Nanobody recognition of the phosphocarrier protein HPr

A largely helical surface on the phosphocarrier protein HPr from Pirellulales poses a familiar chemical problem: a few nonpolar side chains lie among many charged and polar ones. A binder must cover the former while supplying partners for any of the latter that it takes out of water. The binder here is a 116-residue nanobody. All structures and effects on binding described below are computed, and none is measured.

Target sequence: MSSPAAQRVVVISDKDPLGLHIRPAEQFVRLAMKFPCEIEVVRESVRADGKSIMHMLTLGAEPGAQLRLEARGEEAEQALDALARFIENGFVLDQTEGQPPADAGGG

Starting nanobody: QVQLVESGGGLVRTGGSLRLSCAASGSSSNFLVFKWYRQAPGLQREWIATIYSRGSPKYASSVEGRFTGSRENEETVYLYLNNLEPEDTAVYYCEVFDIDSLEDYWGQGTQVTVSS

The two are predicted to dock like this:
């Protein structure tokens, strides 16, 4: 990989005390898969395929962790804009945060 | 549950213009990525535009320069169809991916007919 077409540095929001755990990782991967470009996520020296939930979980990214998002190919910039916003907004949790969920079977 | 309603289709003459709209309801997700597709009679559904939460939309080469997408707000997008040609006749659909439900949702479609 000679050079990425786009990159962003983001910080895991402290709104989710578990960081990049299984649910946010799944959301990240599913959003990343809407774009045709290659996406990688780097934490310190660990590099993960942004379209692989297994890889993303290996990052062990806690709240406050700094991640570098890299994308190459078509729609790379747009993909990183979407993914960075997702991470920085605390994984776009339900707006009823702070109240018990009324519908556990949503979706 | 996200529901999409497309509107703005109709009959226009060659060279005319239309504005299509797509309104989502039933979810308050901030990360709705909207896509426009069309399906002409006897052809496969064709992607034509993607409207992101921010930044410039992306277009298929077949419509670039003639169609313009824009975002009104979190739940509503437009597709401006300019310099329409008979080959643009199709049912136009919008699709949204809702990150909260991890589902893709489609509207019922709106018919665009371009007469010579």
């Amino acid at each position: 990989m000679s050079s990425p077409a786009a990159q962003r540095v983001v910080v895991i929001s402290d709104k989710d005390p578990l960081g990049l755990h299984i649910r946010p990782a799944e959301q990240f991967v599913r959003l990343a898969m809407k774009f045709p470009c290659e996406i990688e996520v780097v934490r310190e020296s660990v590099r993960a395929d942004g379209k692989s939930i297994m890889h993303m979980l290996t990052l062990g990214a806690e709240p406050g962790a700094q991640l570098r998002l890299e994308a190459r190919g078509e729609e790379a910039e747009q993909a990183l804009d979407a993914l960075a916003r997702f991470i920085e907004n605390g994984f776009v949790l339900d707006q009823t945060e702070g109240q018990p969920p009324a519908d556990a079977g949503g979706g | 549950q996200v529901q999409l309603v497309e509107s703005g289709g109709g009959l226009v003459r060659t060279g005319g213009s239309l504005r299509l709209s797509c309104a989502a309801s039933g979810s308050s997700s901030n990360f709705l990525v909207f896509k426009w597709y069309r399906q002409a009679p006897g052809l496969q559904r064709e992607w034509i535009a993607t409207i992101y939460s921010r930044g410039s939309p992306k277009y298929a080469s077949s419509v670039e320069g003639r169609f313009t997408g824009s975002r009104e707000n979190e739940e509503t997008v437009y597709l401006y169809l300019n310099n329409l040609e008979p080959e643009d006749t199709a049912v136009y659909y919008c699709e949204v991916f809702d990150i909260d439900s991890l589902e893709d949702y489609w509207g019922q479609g709106t018919q665009v007919t371009v007469s010579s």

Numbering runs sequentially along each chain, not by an antibody scheme. At the start, the binder's CDR3 lies along the target helix running from R23 to K34, CDR1 reaches the target's R85 and F86, and CDR2 sits near its E75 and Q78. Every mutation is in the nanobody, and each mutant is made from and compared with the working design, the best one so far.

1. In this binder, F31N is predicted to reduce binding sharply. F31, in CDR1, rests against the target's R85, F86 and N89, and with asparagine there the model finds no reliable placement for the nanobody. A small amide probably cannot replace the broad nonpolar surface of the ring.

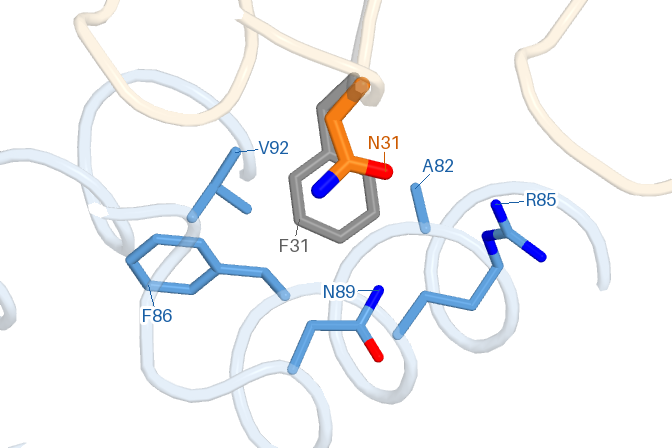
F31N beside target A82, R85, F86, N89 and V92, with the old side chain gray, the new one orange and target residues blue. Each close-up shows one of several predicted models, with close polar atoms joined by dashes; the text counts only contacts that most of the models share.

2. N30S+K58Y is a predicted gain for binding and becomes the working design. In CDR1, N30 only grazes the target, and serine makes no lasting contact. In CDR2, K58 gives up a salt bridge to target E74, while tyrosine lies against both E74 and E75. Ring packing may be worth more than an exposed ion pair, but the two mutations cannot be credited separately.

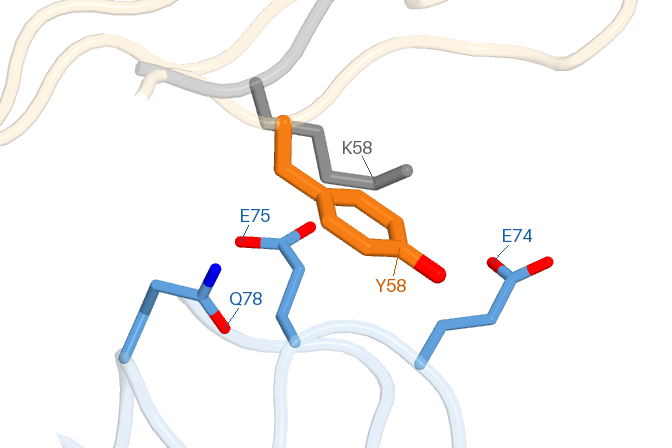
K58Y with target E74, E75 and Q78.

3. The modelled interface for K35Q+T50N is far worse than that of the working design, with no dependable binding geometry. K35, in CDR1, donates a hydrogen bond to the backbone of target K34, and T50, in CDR2, brushes target E75. Removing the lysine's charge and reach is a plausible cause, although the asparagine could also be responsible.

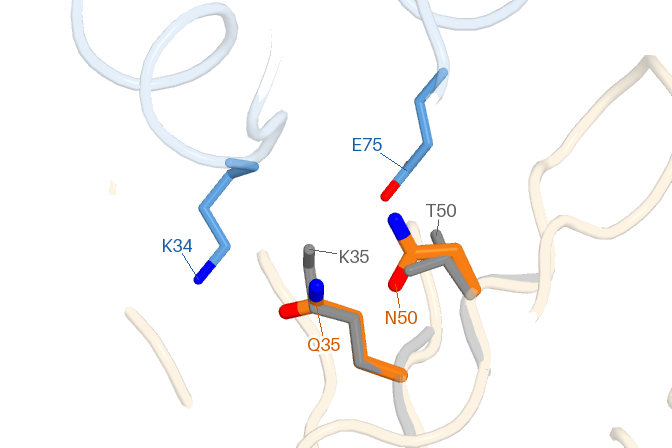
K35Q+T50N with target K34 and E75.

4. Mutant S53P has greatly diminished predicted binding. S53, in CDR2, hydrogen-bonds to target R85, and the mutant has no well-defined position on the target. Proline lacks the hydroxyl and the backbone NH and also restricts the loop's shape, any of which could matter.

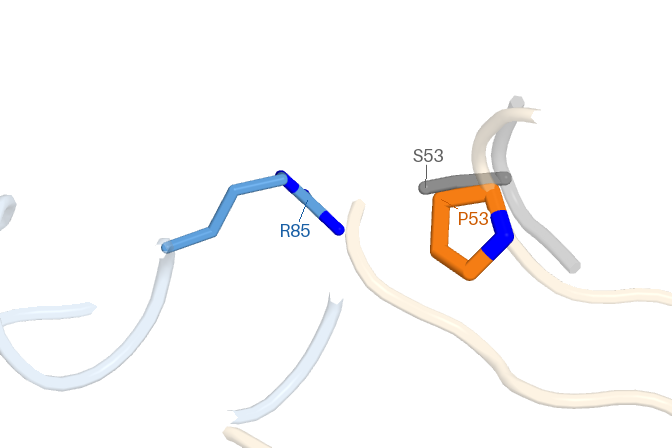
S53P with target R85.

5. In this binder, F31T is expected to weaken binding severely, leaving the complex undefined. In the working design, the CDR1 ring now touches the target's L31, A82, R85 and F86. Threonine, like asparagine, is probably too short and polar for this mostly nonpolar patch.

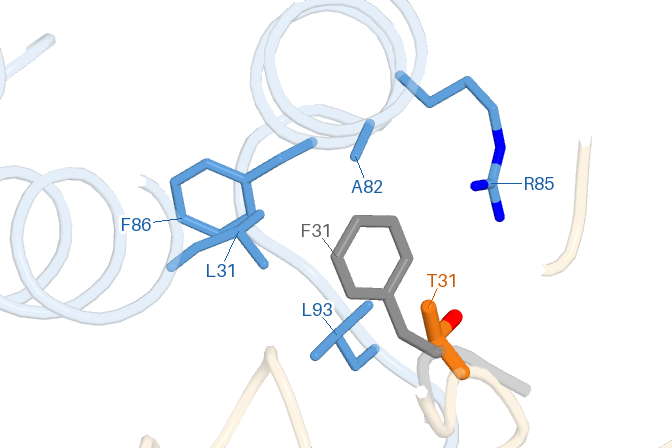
F31T with target L31, A82, R85, F86 and L93.

6. F31N+Y58K is a large computed loss for binding, and no convincing complex forms. It removes the CDR1 ring from the same patch and the CDR2 ring from target E74 and E75. F31N alone is enough for such a loss in mutant 1, so little can be learned here about the lysine.

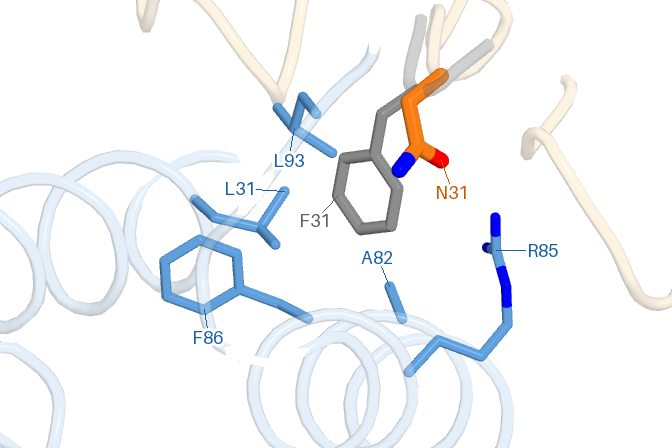
F31N with target L31, A82, R85, F86 and L93.

7. The predicted interface for S28I is much poorer than that of the working design. S28, in CDR1, has no persistent contact with the target, yet the isoleucine mutant cannot be placed with confidence. The contacts do not explain this; a change in loop shape is one possibility.

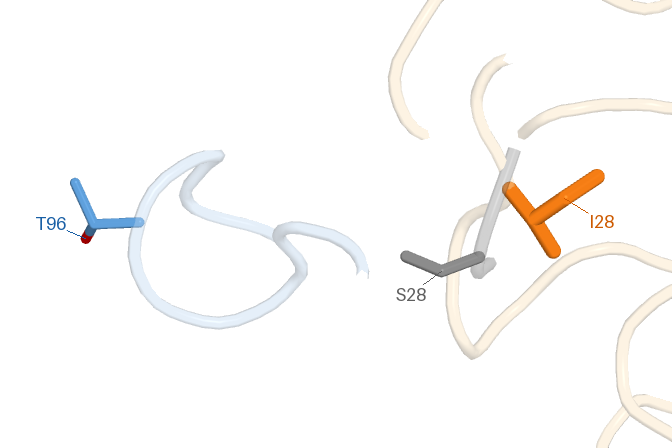
S28I with target T96.

8. Mutant Y52S+L102I shows strongly diminished binding in the model, with no settled orientation. Y52, in CDR2, packs against target F35 and Q78 and hydrogen-bonds to E75. L102, in CDR3, lies across target E26, Q27 and R30. Serine removes most of one side chain's bulk and isoleucine moves the other's branch toward the backbone, so either could spoil the fit.

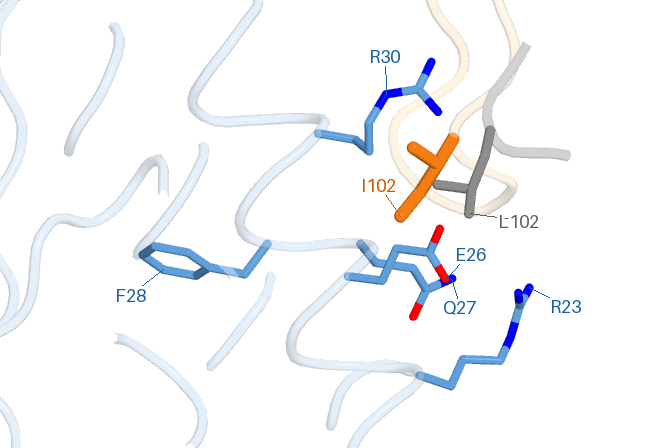
L102I with target R23, E26, Q27, F28 and R30.

9. In this binder, Y52I+S56Q is predicted to boost binding, and both CDR2 mutations are carried forward. The nanobody shifts on the target. I52 gives up the tyrosine's contacts with target F35 and E75 and lies against Q78, D81 and A82, while Q56 only skims D81 and R85. The binder's K35 now meets target F35 and forms a salt bridge with E75, its T50 settles against Q78, and its Y58 leaves E74 and E75. A compact nonpolar residue at 52 may allow this new seating, although no mutant separates it from S56Q.

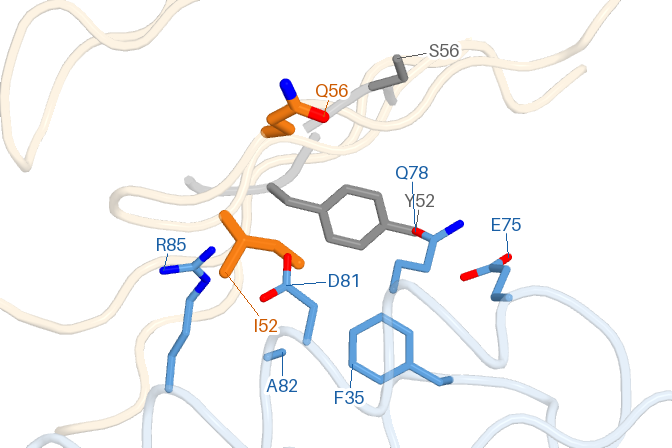
Y52I+S56Q with target F35, E75, Q78, D81, A82 and R85.

10. G55Q+F97Q is a heavy loss for predicted binding, giving no trustworthy arrangement of the chains. G55, in CDR2, has only marginal contact with target R85, whereas F97, in CDR3, covers target R30, L31 and K34. Losing the ring is a likely cause, but replacing glycine could also strain CDR2.

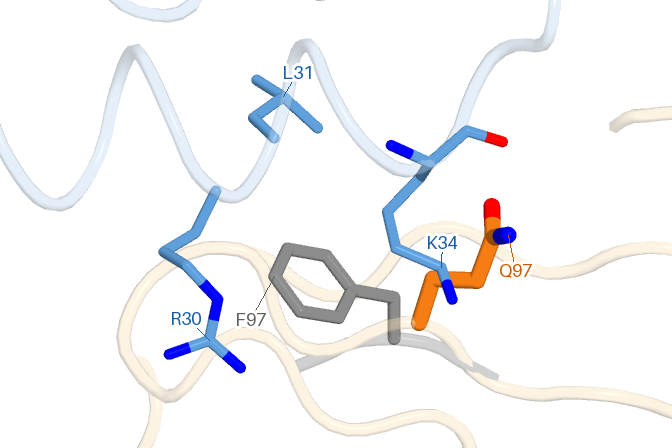
F97Q with target R30, L31 and K34.

11. The computed interface for T50L is far inferior to that of the working design. Since the shift, T50 in CDR2 both packs against and hydrogen-bonds to target Q78. Leucine is larger and has no hydroxyl, so it may crowd the glutamine while leaving it without a partner. The mutant finds no consistent placement.

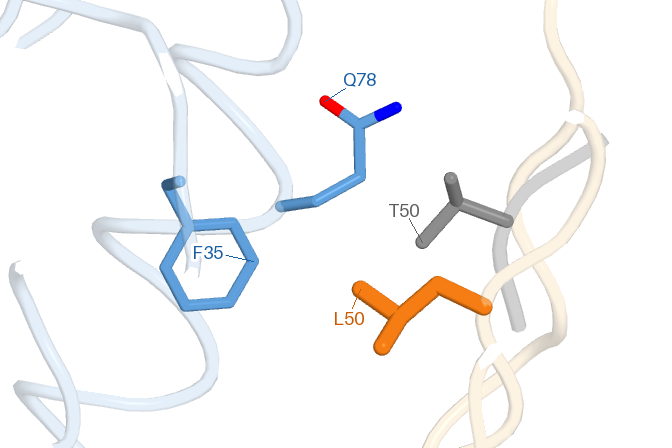
T50L with target F35 and Q78.

12. Mutant F97R has sharply diminished predicted binding and no credible bound position. Here the CDR3 ring is replaced on its own. Phenylalanine suits target L31 and the hydrocarbon stems of R30 and K34, whereas arginine would bring positive charge between two basic residues. Together with mutant 10, this suggests a need for a nonpolar surface.

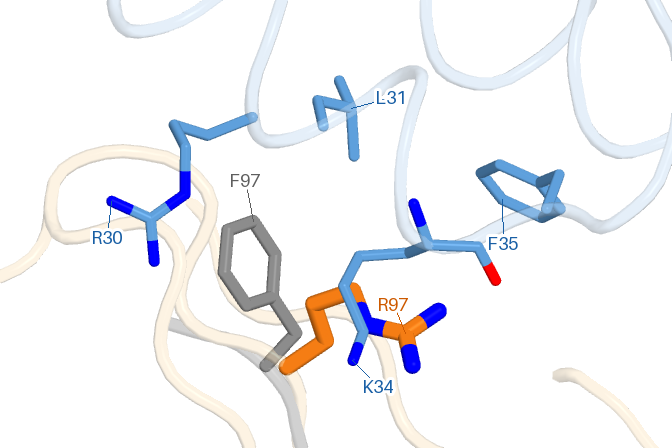
F97R with target R30, L31, K34 and F35.

13. In this binder, F31K+Y58K is computed to reduce binding greatly, and the docking becomes uncertain. F31 now touches target A82 and R85, where lysine would face a like charge. Y58 now lies along target E77, Q78 and D81 and hydrogen-bonds to D81. Those acids might seem to invite a lysine at 58, but any benefit fails to rescue the pair, and the blame cannot be divided.

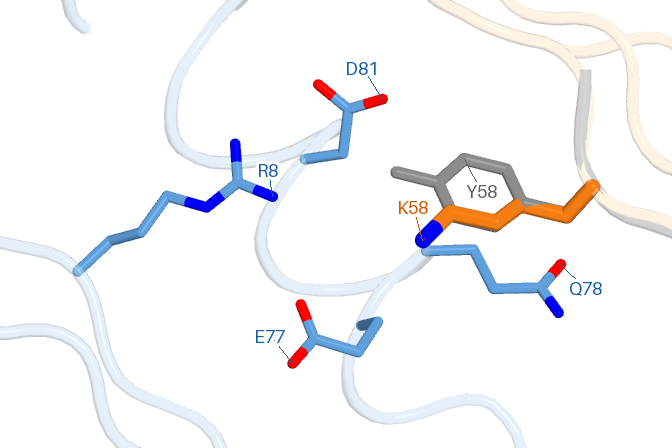
Y58K with target R8, E77, Q78 and D81.

14. L102G is a major predicted loss for binding, with no clear binding mode. The CDR3 leucine packs against target E26, Q27 and R30, and its backbone hydrogen-bonds to R30. Glycine could in principle keep that bond, so lost packing or a looser loop is the likelier explanation.

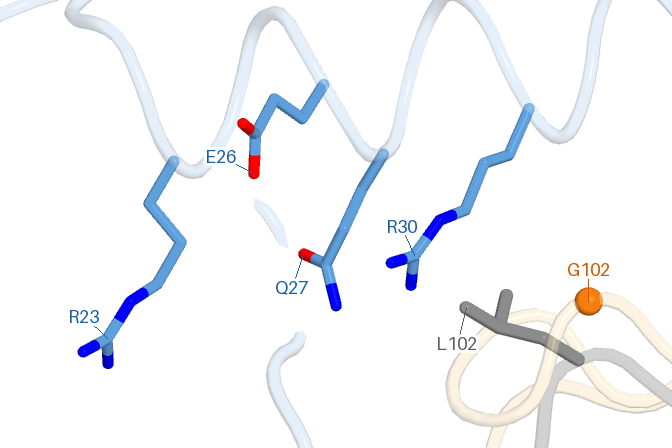
L102G with target R23, E26, Q27 and R30.

15. The modelled interface for R54E falls far below that of the working design. R54, in CDR2, makes only glancing contact with target R85, and glutamate might be expected to pair with that arginine. Instead the model loses any firm placement. The contacts offer no explanation, although the nearby target surface also carries acidic residues.

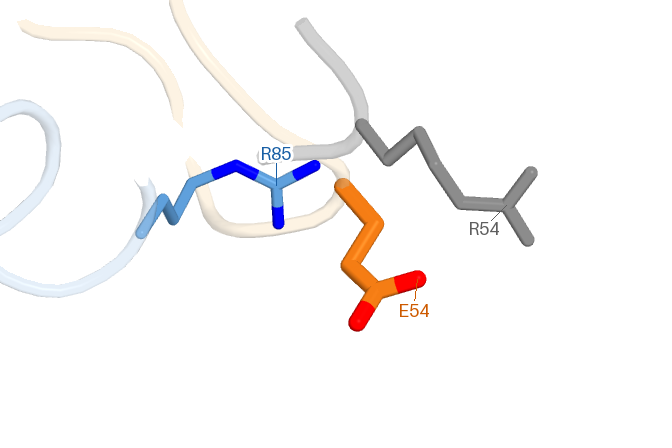
R54E with target R85.

16. Mutant I99L shows enhanced predicted binding and becomes the working design. Both isomers at this CDR3 position pack against target Q27, L31 and F86 and keep a backbone hydrogen bond to Q27. With the partners unchanged, the gain may come from a closer fit when the branch moves one carbon outward.

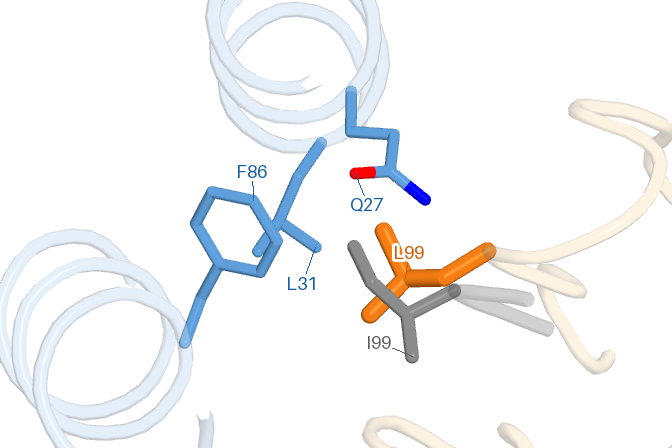
I99L with target Q27, L31 and F86.

17. In this binder, F31L is predicted to boost binding, and it is kept. After I99L, the CDR1 phenylalanine no longer holds any steady contact. Leucine packs against V92 in a target loop, and the binder's I52 and S53 gain contact with neighboring L93. Unlike asparagine, threonine and lysine, leucine preserves a fully nonpolar side chain, which may be what this position needs, although those residues are tried in earlier backgrounds.

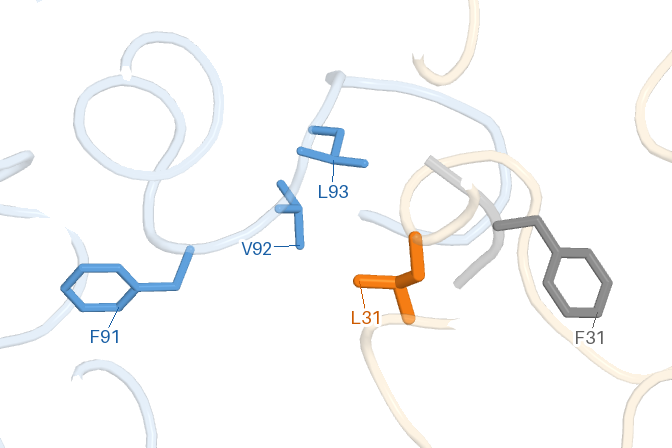
F31L with target F91, V92 and L93.

18. T50S is a loss for predicted binding, though a milder one than T50L. Serine at this CDR2 position keeps the hydrogen bond to target Q78 but not the packing. The binder's V33 gains contact with target F35, but its L31 leaves V92, its I52 leaves L93, and the backbone hydrogen bond between its S30 and L93 is lost. Threonine's methyl group thus appears to help seat the nanobody.

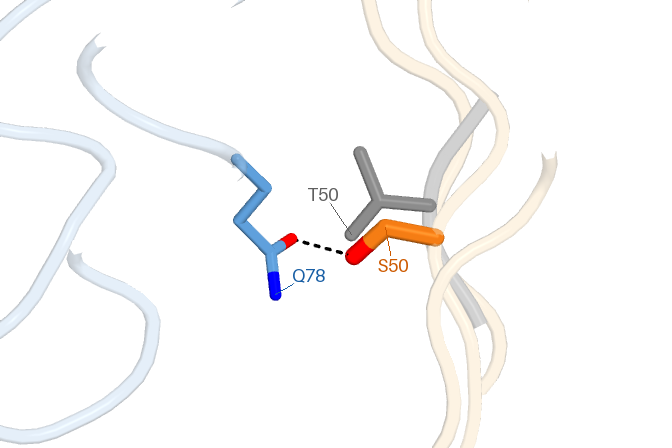
T50S with target Q78.

The best design is mutant 17, which carries N30S+F31L+Y52I+S56Q+K58Y+I99L. Its predicted binding is far better than that of the starting nanobody, and its modelled interface is moderately confident.

Final sequence: QVQLVESGGGLVRTGGSLRLSCAASGSSSSLLVFKWYRQAPGLQREWIATIISRGQPYYASSVEGRFTGSRENEETVYLYLNNLEPEDTAVYYCEVFDLDSLEDYWGQGTQVTVSS

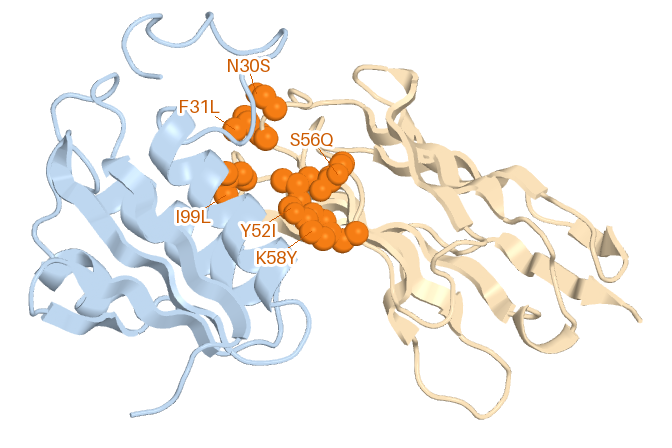
The final complex, with the target pale blue, the binder pale orange and the side chains that differ from the start as orange spheres.

Against the target helix from R23 to K34, the predictions favor nonpolar packing bordered by complementary charge. In CDR3, that means phenylalanine at 97 and leucines at 99 and 102. The binder's D100 pairs with target R23, and its E95 and D104 with target K34, although these acids are never varied.

Around target Q78, the predictions favor threonine at binder position 50, which supplies both a hydroxyl and a methyl group. Lysine at 35 pairs with target E75, isoleucine at 52 packs against the helix, and tyrosine at 58 hydrogen-bonds to D81, though these three are tested only in double mutants. At the target's V92 and L93, the favored arrangement has leucine at binder position 31, beside a backbone hydrogen bond from S30.

The predictions disfavor polar or charged residues at 31 and 97, glycine at 102, proline at 53, and either leucine or serine at 50. Lightly engaged loop positions also call for caution, since S28I and R54E both bring large predicted losses despite replacing residues that have little or no contact with the target.